Biochemist: How does a small protein grip a surface that mixes exposed hydrophobic groups with charged side chains, which are costly to strip of water? The target is the gas vesicle protein GvpL/GvpF from Clostridia, and our candidate is a 68-residue minibinder.

Target: MNKYCFCVVKHTEDNDKILENKDLEIVNYKDITMVVKDIEEDEIFPTGEEILKHETTIESIMKKAPIIPMSFGNICKTEEEIESFLKNNYNKLIRLFERFEKRMEVGLKVYWTEDAFSQEVEDKKIKKLKEEIMKNQGSSQLRISEVGRLVEERVDKIRDYYVDQIHKKLSQSAYESKLNIAHTPRMVLNSAFLIDKDKENEFDKLMNTLFDKYRDSLIFKYTGPWPPYNFIEETFVIK

Starting binder: MRRDRIGRRRSFAEELRALFEEIRAKLRSGEDVSEPLEELLDLLDPPSLAGPRRSFERNLANLGEFFA

A model of the two together, with the target as the first chain:
């Protein structure tokens, strides 16, 4: 039987609660543990169903103990391979647990509403330049490219403003924060926060204050807890 | 018509499940899936989730079969 690896857990008084799920097994090394299940397959493809199984299993474990998630589809043939992984990465894993203990990751993605995007991005200068291009039938590609550049500059300036007003304020109440790339034209900001669990209510109150301030023009997508995916930059030795 | 609060925060797994269920329902009804699919790819942004993200990207033309 192969072993499908979900996450590493730091030993606590609550380790027995992890094994309440009969399908889960553990592989210990010192004070850390890999949580696994038996599988027959050598490989599991990331279908929607399998991805959701992986993440819901990690979430159930995360409710009981600090975790470091494994990437989807991490399969070992033997317990010795798992013990070797834990041994080879022990110091990195312990340092991560020191950061994650008593903390939780939350995420915030902020988007413009459709109407607000138009109103904030297309200022008087851009509108006038577009009108000039329309009046000049057969306008040069250079002028069209200049409009696109001005729009991009305007979007970046507005994103910088909201980073100052939203992300930086939330960061003052977080242990760590990360500003990720805004992936789509309507995304204003893409943030992750590692917050102290005992400050969660305080953080949520600030989040609601910011939402109330901007609810007419911005959409807030506030999620968590997350496995700490955004705060793991370490490379693990896989053998 | 203003709301007082952002609403209850979903966990990562709850949000992932909700997006999968929305996409499945829209595929069955023939509705447009562009918005929830974009939200799903945004959710799968961290480098640790690159494998699942690439799987969805490769299957964009065949979502009906992927979620069947």

Structural biologist: It has to match shape while offering partners to the polar groups it buries. Every structure here is a computed prediction, and every outcome comes from scoring its interface rather than from measurement.

Biochemist: What happens with p.Phe20Ile, p.Glu38Phe and p.Asp45Pro in the binder?

Structural biologist: Originally, Phe20 rests on target Gly48 and Leu52, Glu38 meets target Thr184, and Asp45 hydrogen-bonds to target His183. The variant ranks worse. Phe38 adds contact with target His183, but Ile20 loses target Leu52, and Pro45 trades the hydrogen bond for contact with target Tyr229. The pose shifts too, making blame hard to assign.

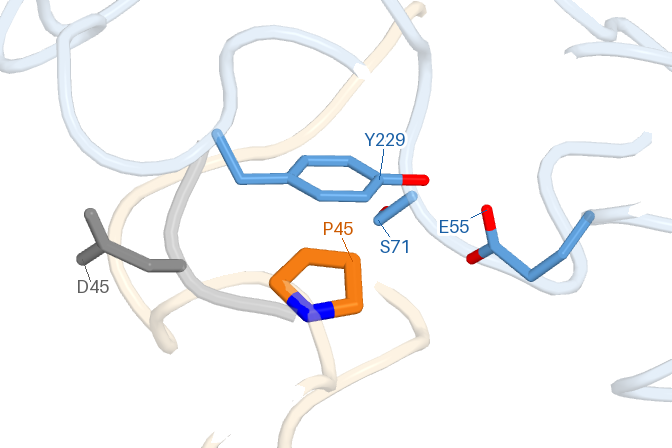
Binder p.Asp45Pro, with the old binder overlaid on the new pose, old side chain gray, new orange, and target Glu55, Ser71 and Tyr229 blue. Only one of the repeated predictions is pictured each time, with dashes for its possible hydrogen bonds; only those that persist from model to model count as bonds in the text.

Biochemist: And p.Arg2Ile, p.Phe12Met and p.Glu39Met?

Structural biologist: Arg2 has no stable partner. Phe12 nestles against target Glu55, Trp226, Pro227 and Tyr229, while Glu39 forms a salt bridge with target Lys221. This set is predicted to be harmful. Met12 loses target Pro227, Tyr229 and a backbone hydrogen bond to Pro225, and Met39 cannot pair charges. Either change could be responsible.

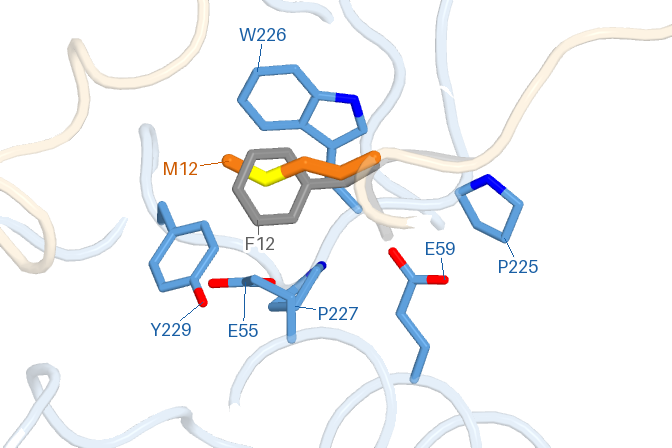
Binder p.Phe12Met beside target Glu55, Trp226, Pro227 and Tyr229.

Biochemist: What about p.Arg5Thr, p.Ile6Trp and p.Asp45Ser?

Structural biologist: In the binder's opening loop, Arg5 grazes the target, and Ile6 lies against target Asn208, Phe211, Phe220 and Tyr222. Asp45 bonds to target His183. The substitutions are predicted to be harmless, without benefit. Trp6 finds no lasting contact and Ser45 only brushes that histidine, so the contacts don't explain the tolerance.

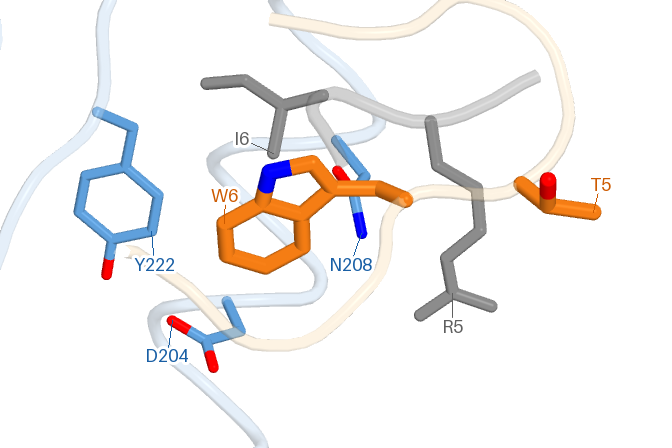
Overlaid binders showing p.Ile6Trp and p.Arg5Thr near target Asp204, Asn208 and Tyr222.

Biochemist: How do p.Asp45Asn, p.Pro52Ile and p.Glu65Val fare?

Structural biologist: Asp45 has that histidine bond, Pro52 in the third helix touches target Ile51 and Phe72, and Glu65 lacks a steady partner. This variant is superior by the score and becomes the running best. Asn45 gives up the bond, Ile52 keeps proline's partners, and Val65 reaches target Phe45. Added hydrophobic contact may explain it, though no substitution is isolated.

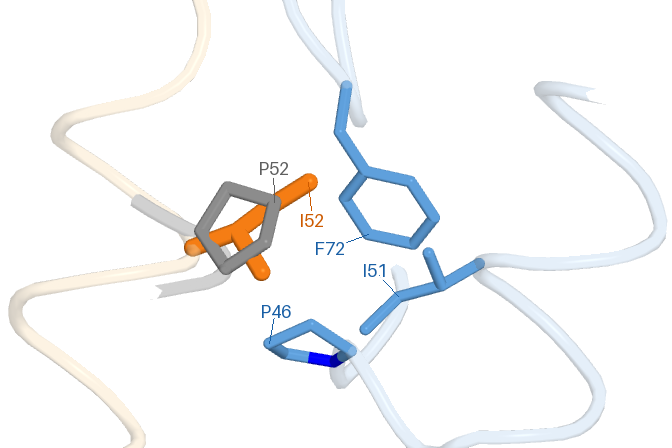
Binder p.Pro52Ile with target Pro46, Ile51 and Phe72.

Biochemist: From there, what do p.Glu15Arg, p.Asp42Gln and p.Asn45Phe do?

Structural biologist: Binder Glu15 and Asp42 form salt bridges with target Lys221 and Lys109 respectively, and Asn45 skims target His183. The result is expected to be a much weaker binder. No reliable pose emerges, but removing acids that face lysines is a plausible cause.

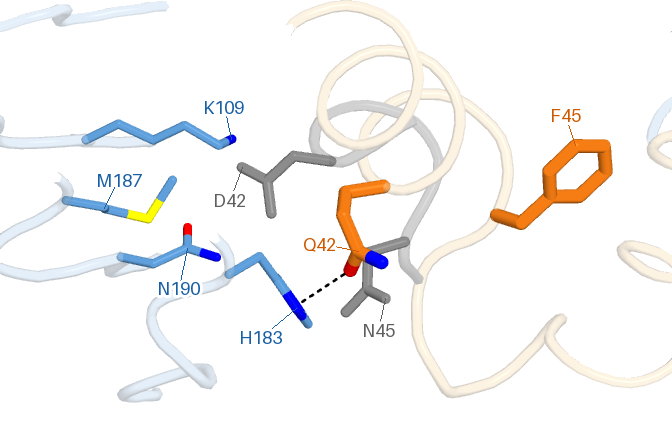
Binder p.Asp42Gln and p.Asn45Phe with target Lys109, His183, Met187 and Asn190.

Biochemist: And p.Ile6Ser, p.Arg10Ile and p.Phe12Ile?

Structural biologist: Ile6 covers a patch including target Met207 and Phe211, Arg10 bonds backbone to backbone with target Gly224, and Phe12 sits against target Trp226 and its neighbours. The variant ranks far worse. Ile10 preserves the backbone bond, but Ser6 hardly reaches the target, and Ile12 loses target Glu55, Pro227 and Tyr229. Reduced packing probably matters.

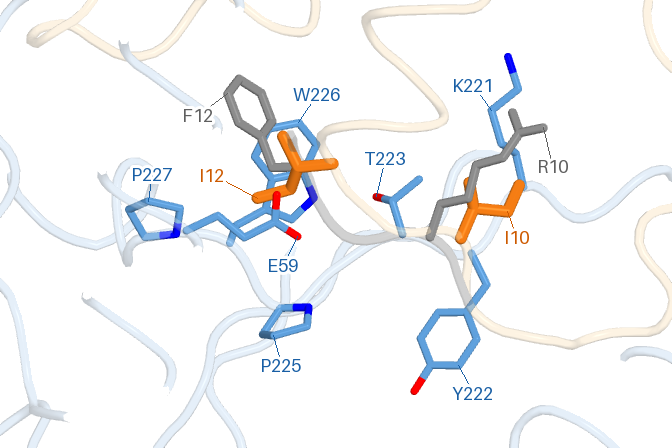
Binder p.Phe12Ile and p.Arg10Ile near target Tyr222, Pro225 and Trp226.

Biochemist: What comes of p.Arg5Pro, p.Ile6Pro and p.Phe20Met?

Structural biologist: Arg5 brushes target Phe211, Ile6 occupies its hydrophobic patch, and Phe20 spans target Gly48, Ile51 and Leu52. This one is inferior by the score. Neither proline holds a contact, Met20 loses target Ile51, and binder Phe12 loses its bond to target Pro225. Altered loop geometry may contribute.

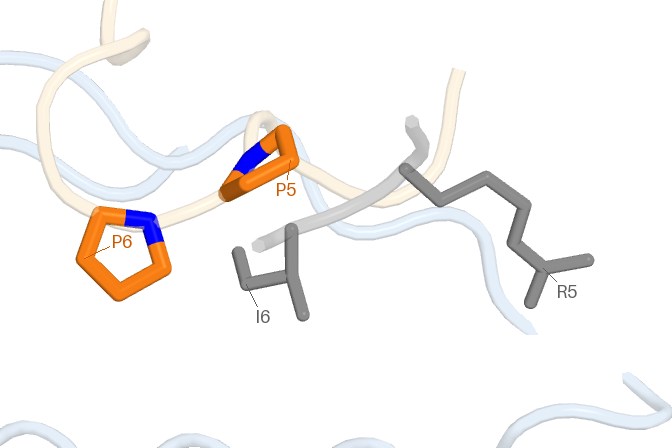
Overlaid binders showing p.Ile6Pro and p.Arg5Pro, with no target residue near enough to draw.

Biochemist: How about p.Arg10His, p.Phe20Ala and p.Leu49Ile?

Structural biologist: Arg10 bonds to target Gly224, Phe20 covers the target helix around Ile51, and Leu49 leans on target Tyr229. Together they are predicted to be very harmful. With no trustworthy pose, I can only suspect the loss of the binder's Phe20 ring.

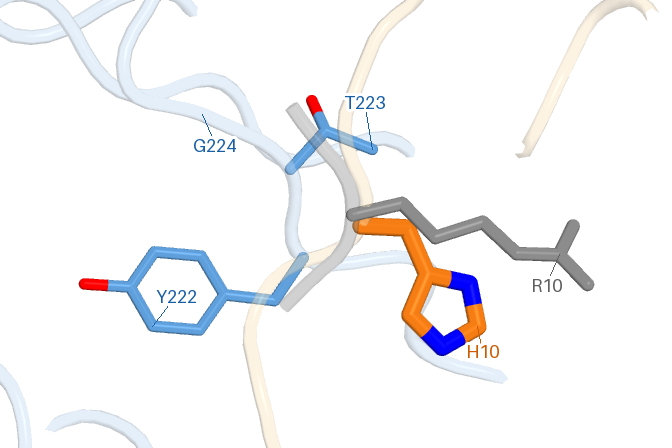
Binder p.Arg10His beside target Tyr222, Thr223 and Gly224.

Biochemist: And p.Glu38Leu, p.Glu39Tyr and p.Pro47Gln?

Structural biologist: Glu38 touches target Thr184, Glu39 pairs with target Lys221, and Pro47 grazes target Glu233 and Thr235. The variant ranks about level, so the running best stays. Leu38 keeps its neighbour, Gln47 has none, and Tyr39 lies against target Lys109, Tyr111 and Lys221. That packing may offset the salt bridges lost by binder positions 15, 39 and 42.

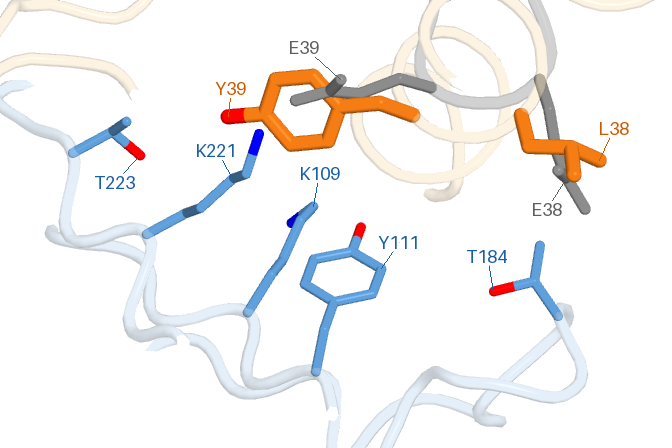
Binder p.Glu39Tyr and p.Glu38Leu with target Lys109, Tyr111, Thr184 and Lys221.

Biochemist: What of p.Glu39Asp, p.Pro47Ala and p.Leu49Phe?

Structural biologist: Glu39 has its lysine bridge, Pro47 is peripheral, and Leu49 meets target Tyr229. The score is essentially unchanged, and nothing carries forward. Shorter Asp39 loses the bridge, while Phe49 adds target Glu55. Either that bridge is dispensable or the new contact compensates.

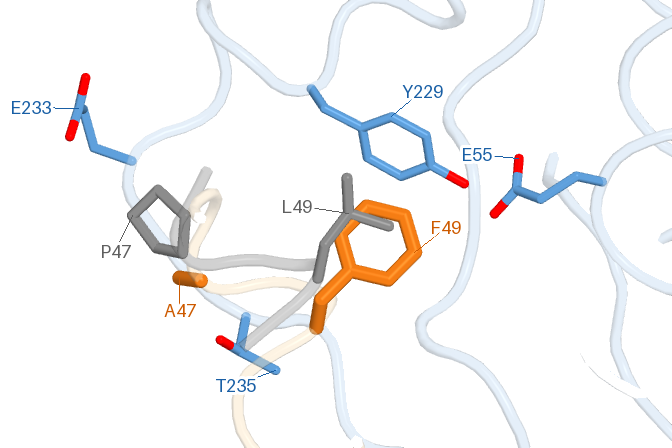
Binder p.Leu49Phe and p.Pro47Ala with target Glu55, Tyr229, Glu233 and Thr235.

Biochemist: What follows from p.Met1Asn, p.Ala13Arg and p.Pro46His?

Structural biologist: Met1 has no settled contact, Ala13 sits against target Glu55 and Thr56, and binder Pro46 touches target Tyr229. A far weaker binder is expected. Yet Arg13 gains a salt bridge to target Glu59, and His46 adds target Asn230. Binder Glu15 leaves target Thr223, but the contacts don't readily explain so large a drop.

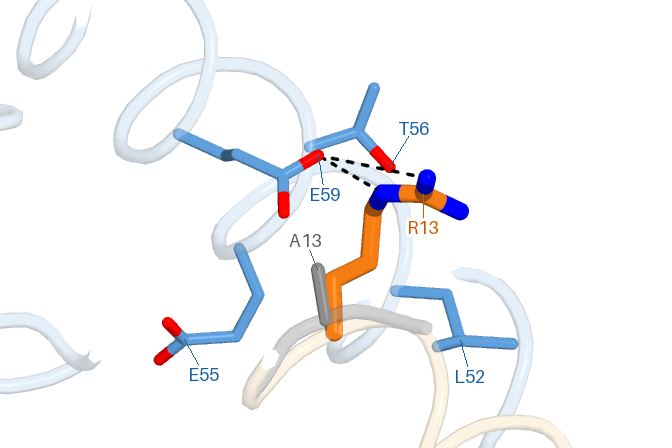
Binder p.Ala13Arg facing target Leu52, Glu55, Thr56 and Glu59.

Biochemist: And p.Phe12Asn, p.Ser48Arg and p.Phe66Asn?

Structural biologist: Phe12 fills the site by target Trp226. Ser48 touches target Tyr229 and bonds through its backbone to target Ser71, while Phe66 engages target Phe45, Pro46 and Gly48. The variant is markedly inferior by the score. Asn12 hydrogen-bonds to target Glu55 but loses most of the ring's packing, Arg48 only brushes the target, and Asn66 disengages. Losing aromatic surface is the likely cost.

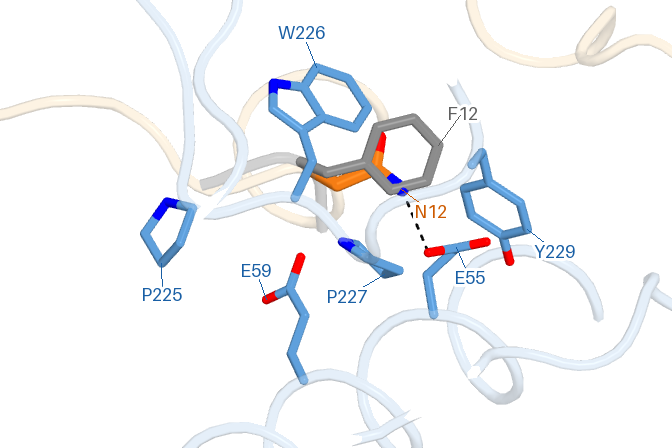
Binder p.Phe12Asn among target Glu55, Trp226, Pro227 and Tyr229.

Biochemist: What if p.Phe12Asn comes with p.Glu38Arg and p.Pro46Val?

Structural biologist: Besides Phe12 in that same site, this replaces Glu38 against target Thr184 and binder Pro46 against target Tyr229. It also ranks far worse. Arg38 and Val46 keep those partners, whereas Asn12 again loses target Pro227 and Tyr229. That points toward the missing ring without isolating it.

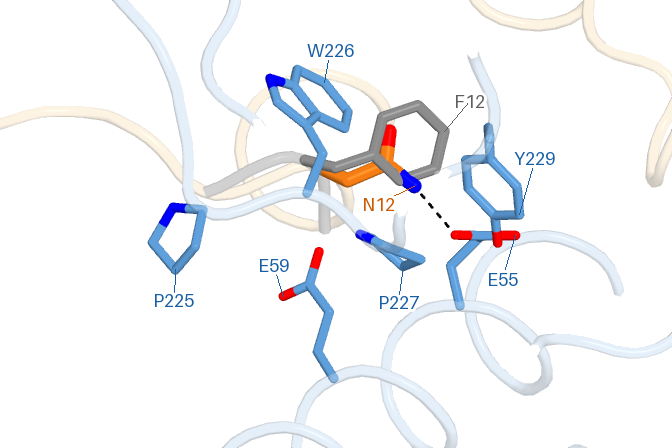
Binder p.Phe12Asn with target Glu55, Glu59, Pro225 and Trp226.

Biochemist: What about p.Arg5Pro, p.Ala13Val and p.Ser48Gly?

Structural biologist: Arg5 skims target Phe211, Ala13 meets target Glu55 and Thr56, and Ser48 contacts target Ser71 and Tyr229. The combination is predicted to be helpful and becomes the running best. Pro5 stays peripheral, Val13 lies against target Glu55 and Glu59, and binder Gly48 keeps the backbone bond to target Ser71. Binder Pro47 now settles against target Glu233. A closer local fit is plausible, but the credit belongs to the set.

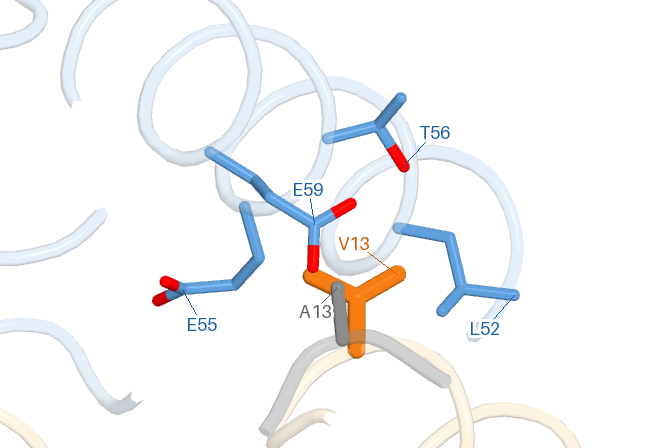
Binder p.Ala13Val facing target Leu52, Glu55, Thr56 and Glu59.

Biochemist: On that background, how do p.Ile6Pro, p.Asn45Ala and p.Phe66Ala fare?

Structural biologist: Ile6 contacts target Met207, Phe211 and Tyr222, Asn45 grazes target His183, and Phe66 rests on target Phe45. The variant is expected to be a weaker binder. Pro6 moves to target Asp204 and Asn208, and Ala45 has no partner. Ala66 retains a backbone bond to target Gly48, but it and binder Val65 leave target Phe45. Lost hydrophobic contact at either end could explain this.

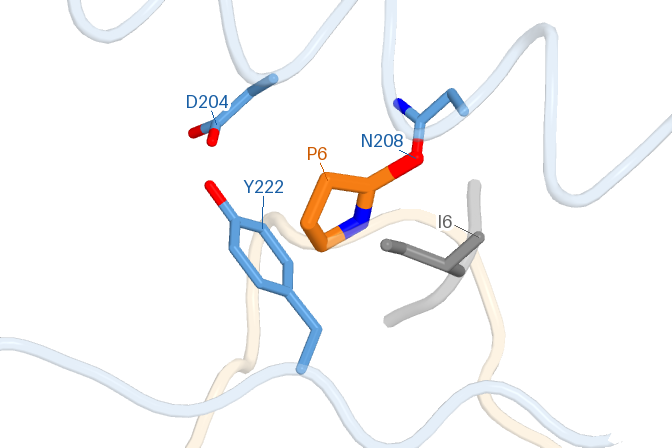
Overlaid binders showing p.Ile6Pro near target Asp204, Asn208 and Tyr222.

Biochemist: And p.Ser11Val, p.Phe12Arg and p.Val13Asp?

Structural biologist: Ser11 hydrogen-bonds to target Glu59, Phe12 adjoins target Trp226, and Val13 touches target Glu55 and Glu59. By the score, this is greatly inferior. The binder cannot be placed with confidence. Removing the hydroxyl and the ring, while putting an acid beside glutamates, could all contribute.

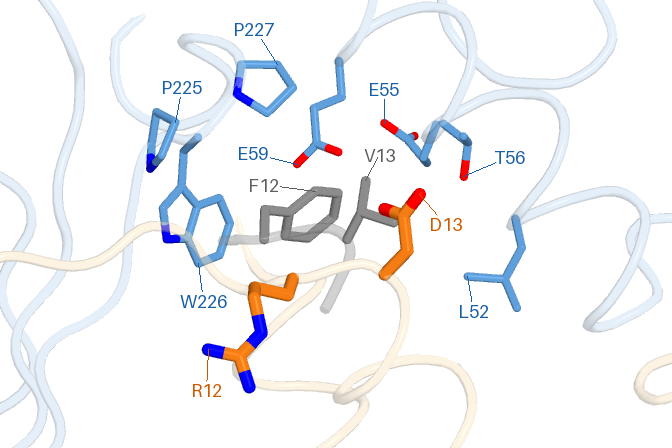
Binder p.Phe12Arg and p.Val13Asp laid onto the earlier pose, near target Glu55, Glu59 and Trp226.

Biochemist: What happens with p.Ser11Thr, p.Phe12Tyr and p.Leu43Val?

Structural biologist: Ser11 bonds to target Glu59, while Phe12 and Leu43 both touch target Trp226. The variant ranks far worse. The new side chains keep their predecessors' partners, although Tyr12 lacks the backbone bond to target Pro225. The contacts explain little, so a tight steric fit is only a guess.

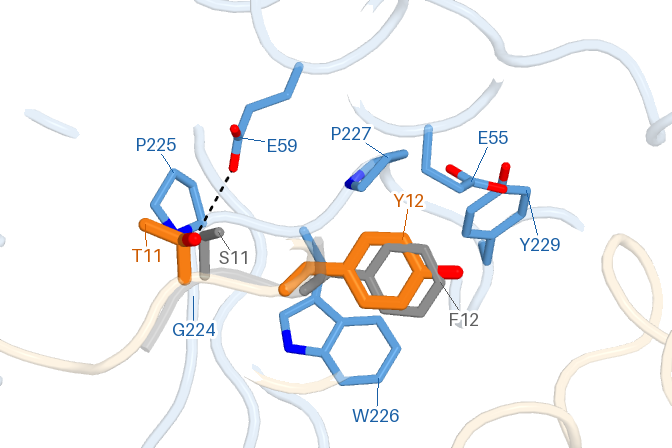
Binder p.Phe12Tyr and p.Ser11Thr with target Glu59, Pro225, Trp226 and Tyr229.

Biochemist: Which design is best overall?

Structural biologist: The one combining p.Asp45Asn, p.Pro52Ile and p.Glu65Val with p.Arg5Pro, p.Ala13Val and p.Ser48Gly. It ranks far better than the start, and its interface is confidently predicted.

Final binder: MRRDPIGRRRSFVEELRALFEEIRAKLRSGEDVSEPLEELLDLLNPPGLAGIRRSFERNLANLGVFFA

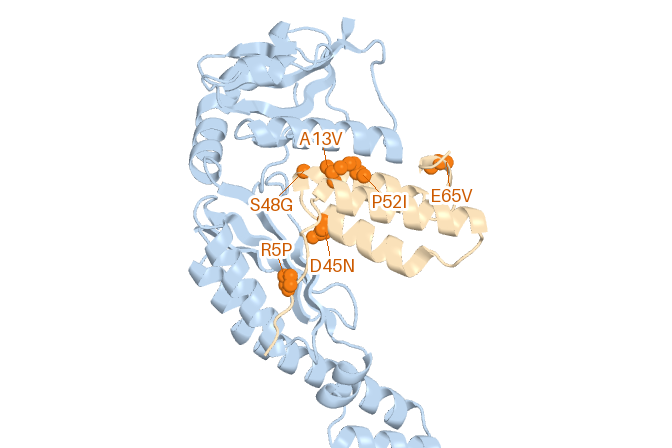
The final complex, target pale blue and binder pale orange, with side chains that differ from the start as orange spheres.

Biochemist: So what does this target want from a binder?

Structural biologist: The predictions favor phenylalanine at binder position 12, against target Trp226, Pro227 and Tyr229, with binder Leu43 and Leu49 sharing that aromatic patch. Every variant replacing Phe12 ranks lower, even with tyrosine, though always alongside other substitutions. They also favor hydrophobic cover from binder Leu16, Phe20 and Ile52 over the target helix bearing Ile51 and Leu52, and from binder Val65 and Phe66 over target Phe45. Compact residues suit binder positions 13 and 48.

For polar contacts, the favored design pairs binder Arg9 with target Glu200 and Asp204, although no variant tests that arginine. Binder Ser11 bonds to target Glu59, and the adjoining backbone bonds to target Gly224 and Pro225. Acids at binder positions 15 and 42 meet target Lys221 and Lys109, while binder positions 38, 39 and 47 appear more forgiving.

With the caution that substitutions come in groups, the predictions favor a binder that avoids proline at 6, charged residues at 13, replacing the acids at 15 and 42 together, and giving up the phenylalanines at 12, 20 and 66.